# Substitutions in a nanobody against a DUF2924 domain

The target was a bacterial DUF2924 domain-containing protein.

Target sequence: MKPGTRLVREWKQQVHTVEVDTEGYQYKGTRYDSLSEIARLITGTRWSGPLFFGVKAKQSRQSTETQ

Starting nanobody, numbered sequentially along the chain: QVQLQESGGGLVQAGGSLRLSCAGSGRIFSTSNMAWFRQAPGKEREFVSSINWSGDYTVYRDSVKGRFTIARDNAANAVYLQMNSLKPEDTAVYYCAALDFSLSETYWGQGTQVTVSS

In silico complex, binder last:
């Protein structure tokens, strides 16, 4: 995800904005390592952060050796 | 209005353990997702762990998984963070926070210092 990207999701009538930077994610002035931490904090349930914020999950370790 | 007070911080050697407590008051505590955050000198505050309002779902940042355990006691209006196998990089002020799961407000405690010496 490129730095400066802003992700927006409405959940239970509240708008949640995440800002992507070079070191991870910011939500409400606090740093997170993943979108999933943010989504799970918001919902209290097992959500995929990329799905919750409308982006695909990105795996930096795609299976380059298991083809 | 929710009021939060952390305790249990201190100085500990690497490899040691501490248990942080966060005592709350106010009706929103029992309906809030509770979380621990930390802020090291010169760094931004970062997420550590959370537990949902019912206590049946927990989240941990990767660097603390297997070492830290979050729990809540609804009868005591309290949340705890058991920190094992502590490392110098865990040194920070630890904050308890309450988030309404509809989330227009976040309530913060005052923080408790954890110092891990090598």
């Amino acid at each position: 995800m490129k730095p400066g990207t802003r992700l927006v999701r409405e959940w239970k009538q509240q708008v949640h904005t995440v800002e992507v930077d070079t070191e991870g994610y910011q939500y409400k002035g606090t740093r997170y390592d993943s979108l999933s931490e943010i989504a799970r904090l918001i919902t209290g349930t097992r959500w995929s952060g990329p799905l919750f914020f409308g982006v695909k999950a990105k795996q930096s370790r795609q299976s380059t050796e298991t083809q | 209005q929710v009021q939060l007070q952390e305790s249990g911080g201190g100085l500990v050697q690497a490899g040691g353990s501490l248990r942080l407590s966060c005592a709350g008051s106010g009706r929103i505590f029992s309906t809030s997702n509770m979380a621990w955050f930390r802020q090291a000198p010169g760094k931004e505050r970062e997420f550590v762990s959370s537990i949902n309002w019912s206590g049946d779902y927990t989240v941990y940042r990767d660097s603390v998984k297997g070492r830290f355990t979050i729990a809540r006691d609804n009868a005591a209006n309290a949340v705890y963070l058991q920190m094992n196998s502590l490392k110098p990089e865990d040194t920070a002020v630890y904050y308890c926070a309450a988030l309404d799961f509809s989330l227009s407000e976040t309530y913060w405690g005052q923080g408790t210092q954890v110092t891990v010496s090598s």

All structures and binding effects reported here were computed, not measured.

Mutant 1. N52D+L99S shifted predicted binding sharply downward. In the starting design, CDR2 residue N52 lay against target G44 and hydrogen-bonded to its backbone, while CDR3 residue L99 packed against L41 in a target helix. The mutant had no reliable pose. Aspartate lacks the amide donor of asparagine and serine offers little nonpolar surface, so either substitution could have been responsible.

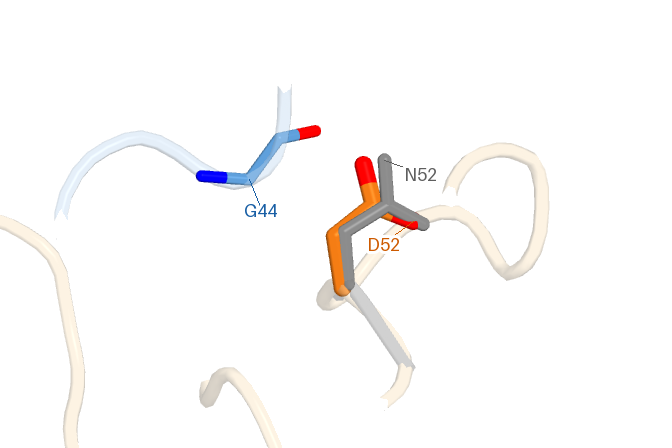
N52D near target G44, overlaid on the earlier pose, with the old side chain gray, the new one orange and target residues blue. The close-ups each come from a single predicted structure, whose polar contacts are dashed; the discussion ignores those that don't recur across predictions.

Mutant 2. Under N33A+Y57I, predicted affinity fell steeply, and the complex could not be modelled with confidence. N33 in CDR1 had hydrogen-bonded to the backbone of target L41, which an alanine side chain cannot do. Y57 in CDR2 had hydrogen-bonded to target R40 and rested on R40, T45 and R46. Both substitutions removed a polar group, and their effects were not separable here.

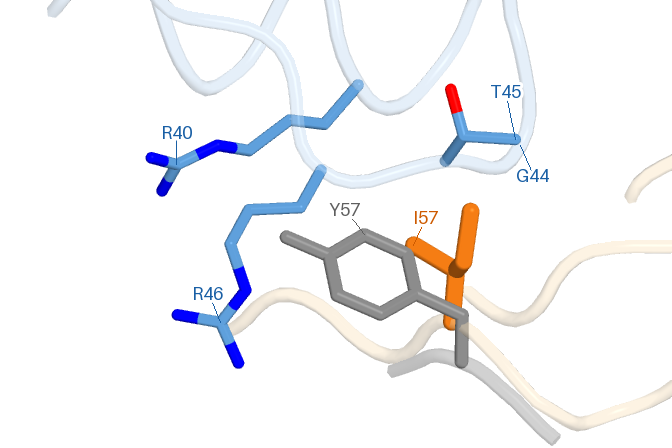
Y57I overlaid on the earlier pose, beside target R40, G44, T45 and R46.

Mutant 3. Relative to the working design, still the starting sequence, Y57T+L99R seemed to strongly disfavor the modelled complex. No dependable pose emerged. Threonine was probably too short to cover the target's R40–R46 surface as tyrosine had, and arginine brought a charge to a position that had touched nonpolar target L41.

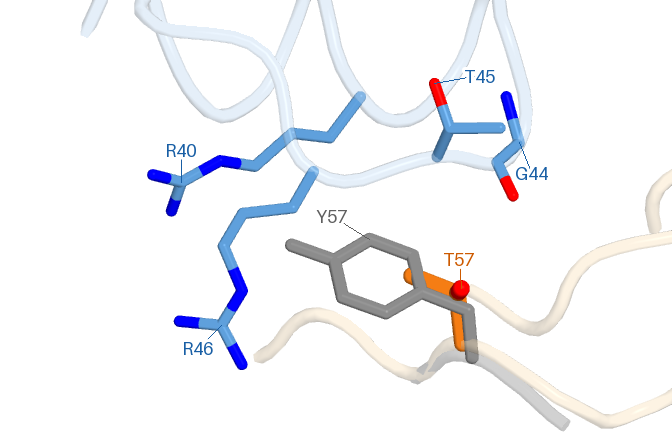
Y57T superimposed on the earlier pose, with target R40, G44, T45 and R46.

Mutant 4. Taken as a pair, L99W+F101I appeared highly unfavorable for predicted binding and left the pose uncertain. In CDR3, F101 had only grazed target W11, K12 and I42, whereas L99 had packed directly on target L41. Tryptophan may have been too bulky for that space, although a cost from F101I could not be excluded.

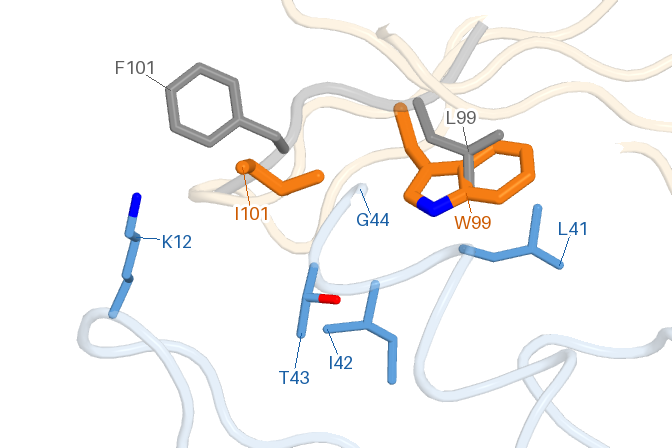
L99W and F101I near target K12 and L41 through G44.

Mutant 5. Y57I+L103S left predicted binding about level, and the working design was retained. I57 still touched target T45 and R46 but lost both contacts with R40. In CDR3, S103 gave up a marginal contact with target Q14, while binder framework residue R45 gained a hydrogen bond to target T30. Because isoleucine was tolerated here, N33A became the likelier cause of the loss in mutant 2.

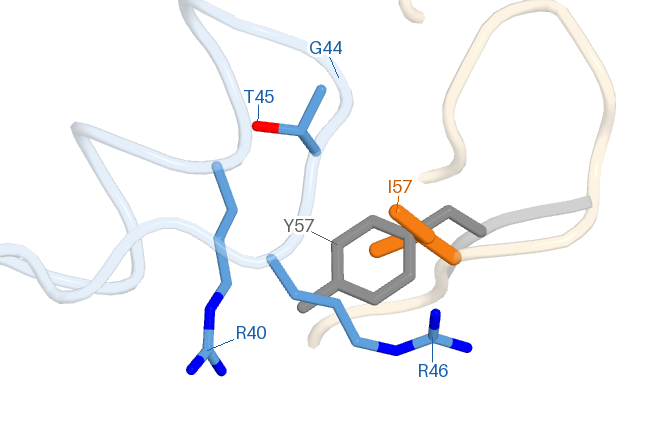
Y57I beside target R40, G44, T45 and R46.

Mutant 6. With S50V+L99I, expected affinity went far down, and no credible pose remained. S50 in CDR2 had lightly brushed target L41, the residue on which L99 packed. Both replacements branch close to the backbone and may have fitted poorly around L41. Keeping position 99 nonpolar was not enough in this pairing.

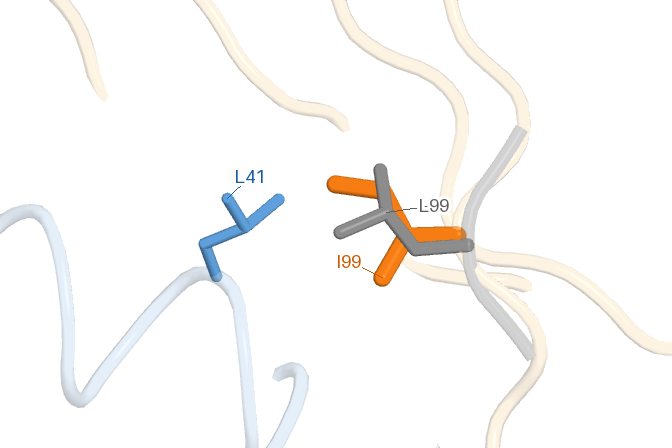
L99I overlaid on the earlier pose, next to target L41.

Mutant 7. Compared with the working design, Y57M+F101M seemed to favor the computed complex, and both substitutions were carried forward. M57 gave up the hydrogen bond to target R40 but packed along R40, T45, R46 and now G44. Its flexible chain may have followed this helix end and loop more closely than a ring could. M101 only skimmed target I42, and binder R45 gained a hydrogen bond to target T30. The benefit could not be assigned to one methionine.

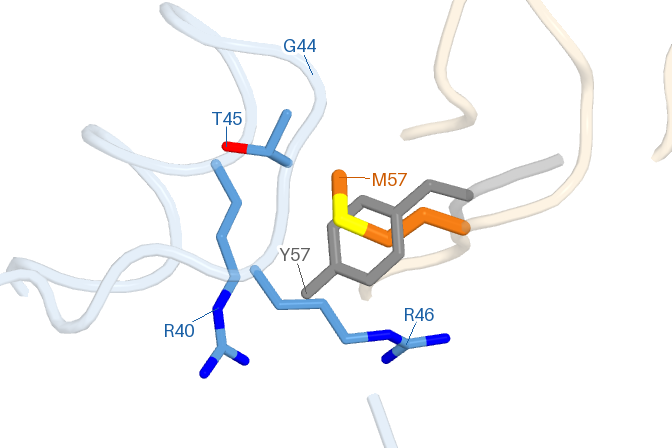
Y57M against target R40, G44, T45 and R46.

Mutant 8. Together, D56Q+S104D appeared to weaken predicted binding greatly, with no trustworthy pose. D56 in CDR2 had made only fleeting contact with target R46, as had S104 in CDR3 with target Q14. These contacts did not explain so large a loss. Removing a negative charge near R46, or placing one against the target strand, may have contributed.

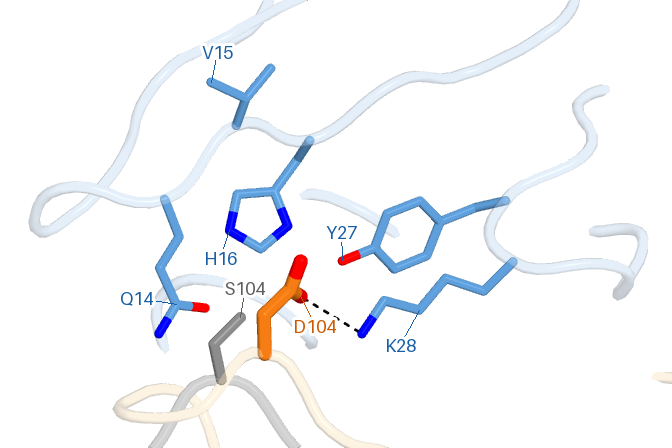
S104D near target Q14, V15, H16, Y27 and K28.

Mutant 9. For M57N+T58P, the predicted direction was steeply downward. N57 hydrogen-bonded to the backbone of target T45 and packed on that residue, but no longer covered R40, G44 or R46. The new bond apparently did not repay the lost packing. Position 58 made no stable target contact before or after, though proline could have distorted CDR2. Binder E44 also came close to the like-charged target E23.

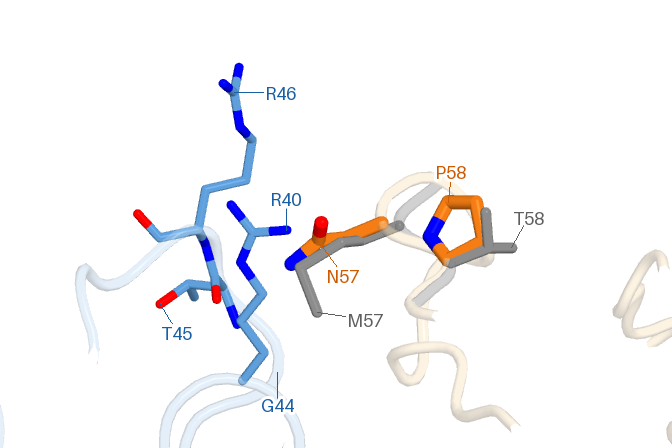
M57N and T58P beside target R40, G44, T45 and R46.

Mutant 10. Under L99M+T106M, predicted affinity rose, and this mutant became the working design. M99 kept the contact with target L41 and extended to Y27 and K28. CDR3 position 106, previously without a stable contact, now packed on L41 too. Binder S104 gained a hydrogen bond to target H16 and a backbone hydrogen bond with K28, while binder R45 exchanged its hydrogen bond to target T30 for packing. The two long, unbranched side chains plausibly seated CDR3 more snugly, but neither was tested alone.

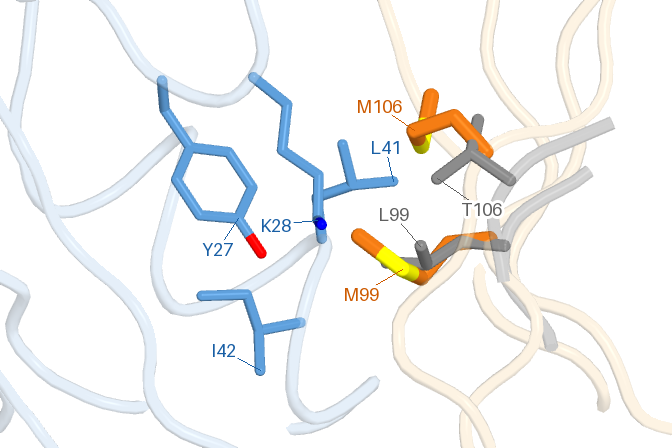
L99M and T106M with target Y27, K28, L41 and I42.

Mutant 11. Relative to the new working design, V59M+S102D seemed to disfavor the modelled complex heavily. In CDR2, M59 kept valine's packing on target E37 and R40 and added S36, and binder M106 reached target K28. In CDR3, D102 lost only a faint contact with target Q14. The added packing thus came with a poorer result, which the contacts left unexplained.

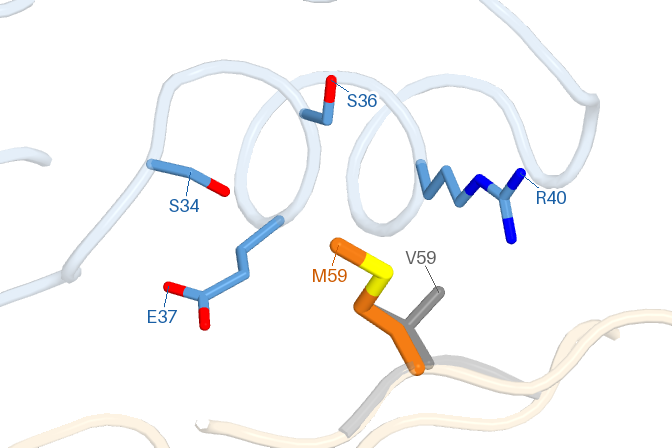
V59M near target S34, S36, E37 and R40.

Mutant 12. In combination, A35S+M106E appeared very damaging to predicted binding and yielded no reliable pose. A35 in CDR1 had sat at the edge of target L41, and M106 had packed against it. Both substitutions made the surroundings of this leucine more polar, and partly burying a glutamate there would probably have been costly.

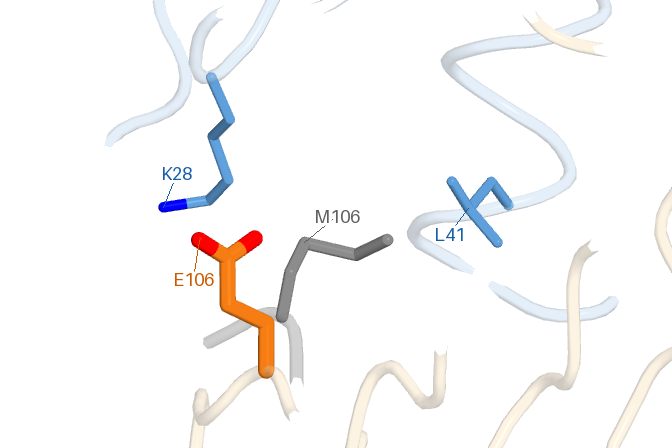
M106E overlaid on the earlier pose, with target K28 and L41.

Mutant 13. N33S+A35L sent predicted binding far downward, and the nanobody could not be placed with confidence. Serine may have been too short to reproduce the hydrogen bond from N33 to the backbone of target L41. Leucine at position 35 may also have crowded L41, which alanine had only just reached.

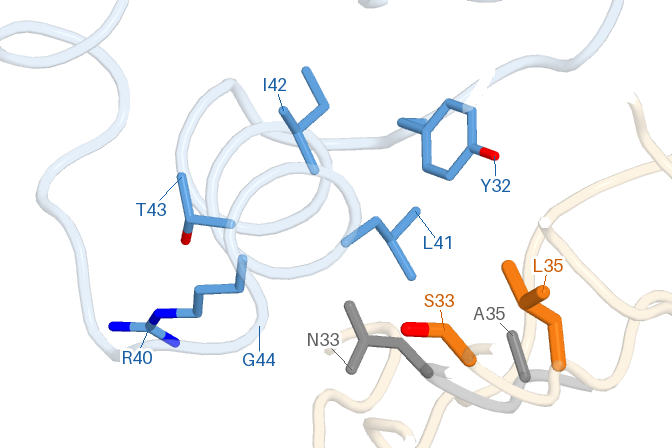
N33S and A35L beside target Y32 and R40 through G44.

Mutant 14. With M57D+V59E, computed affinity dropped sharply. D57 formed salt bridges with target R40 and R46 in place of methionine's broad packing. E59 kept its packing on target E37 and R40 and added a salt bridge to R40. These ion pairs may not have offset the lost nonpolar contact, the cost of shedding water, and the proximity of E59 to the acidic E37.

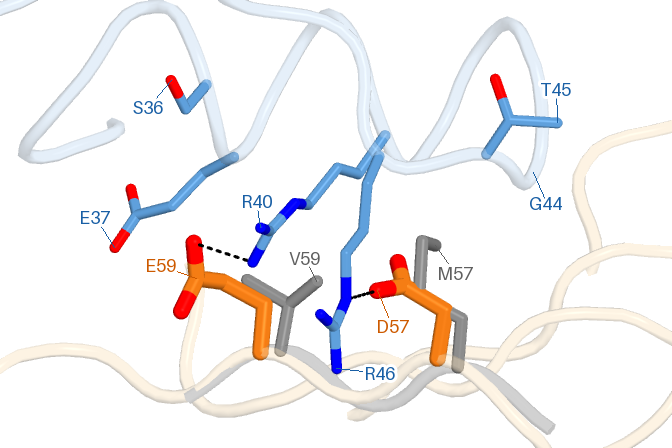
M57D and V59E facing target S36, E37, R40, G44, T45 and R46.

Mutant 15. Against the working design, N33H+W53N seemed to disfavor the predicted complex, though less severely. H33 packed on target L41, T43 and G44, and hydrogen-bonded to the backbone of G44 instead of L41. CDR2 position 53 had no stable target contact in either form. Binder M99 lost its packing on target K28, and binder S104 its bond to target H16, suggesting that the larger histidine might have displaced CDR3.

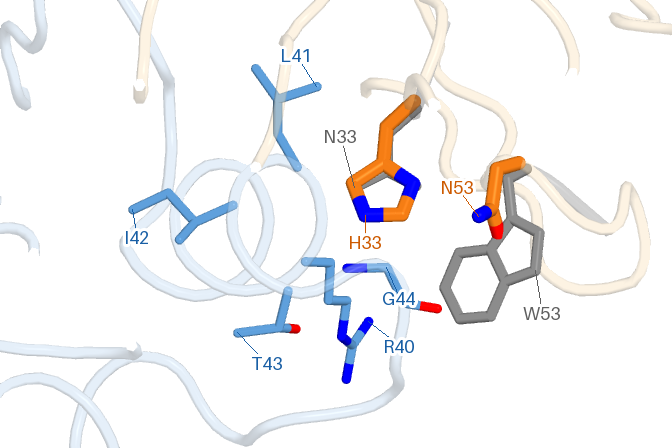
N33H and W53N near target R40 through G44.

Mutant 16. Taken together, V59L+S104R appeared strongly detrimental to predicted binding, and no convincing pose was found. S104 had packed on target Q14 and hydrogen-bonded with H16 and K28, a close fit that arginine was unlikely to preserve. Leucine also enlarged the side chain facing target E37 and R40, so either substitution could have crowded the interface.

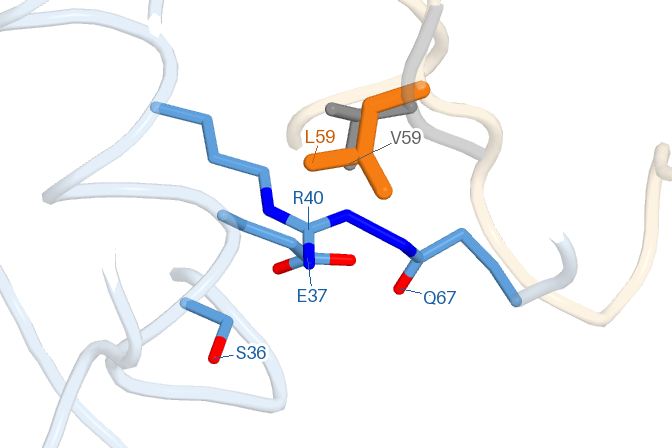
V59L with target S36, E37, R40 and Q67.

Mutant 17. For N33D+M101F, predicted binding moved far downward, leaving no dependable pose. M101 had only grazed target I42 and T43, and phenylalanine had been accommodated there in the starting design. N33D was therefore the likelier cause, since aspartate cannot normally donate a hydrogen bond to a backbone carbonyl such as that of target L41.

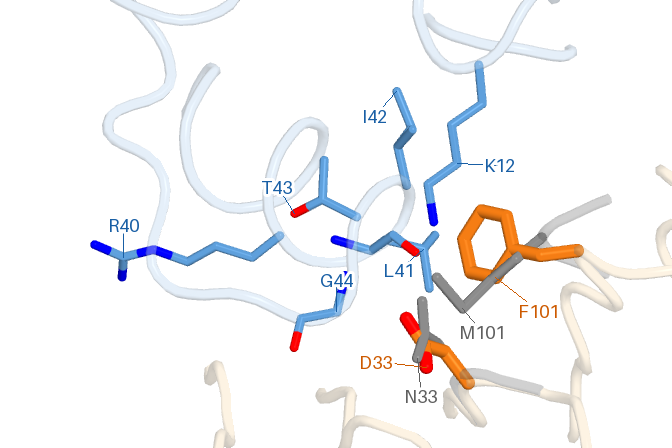
N33D and M101F overlaid on the earlier pose, near target K12 and R40 through G44.

The best design overall was mutant 10, which carried Y57M+L99M+F101M+T106M. It had a confidently modelled interface and was predicted to bind far better than the starting nanobody.

Final sequence: QVQLQESGGGLVQAGGSLRLSCAGSGRIFSTSNMAWFRQAPGKEREFVSSINWSGDMTVYRDSVKGRFTIARDNAANAVYLQMNSLKPEDTAVYYCAAMDMSLSEMYWGQGTQVTVSS

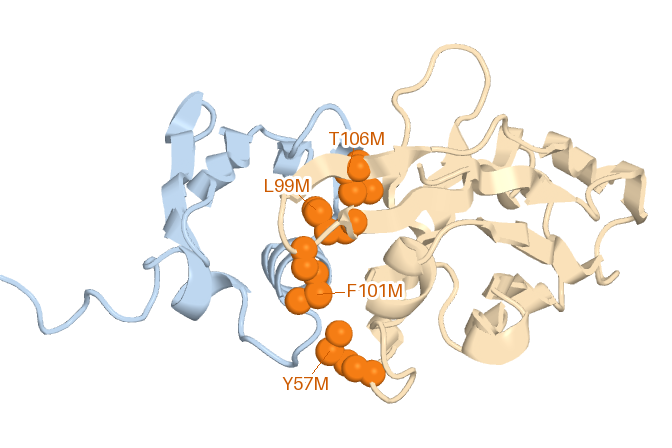
The final complex, with the target pale blue, the binder pale orange and the side chains that differ from the start as orange spheres.

The predictions favored a binder that enclosed target L41 with flexible nonpolar side chains, here M99 and M106, and held its backbone through N33. At the adjoining helix end and loop, they favored N52 bonding to target G44, methionine at 57 spanning target R40 and G44 through R46, and compact valine at 59 against target E37 and R40. A small, polar S104 suited target Q14, H16 and K28, while M101 remained peripheral.

The framework, which was never varied, supplied the rest. Binder R45 and F47 made backbone hydrogen bonds with target R31, and binder F37, F47 and W108 provided aromatic packing across target T30, Y32 and E37. Binder E44 paired with target R31 and Q26, and binder R61 with target D33.

The predictions argued against replacing binder N33, putting charged, polar or bulky side chains around target L41, enlarging binder positions 59 or 104, and trading the packing at 57 for hydrogen bonds or salt bridges. Because every mutant carried two substitutions, these preferences for individual positions remained inferences.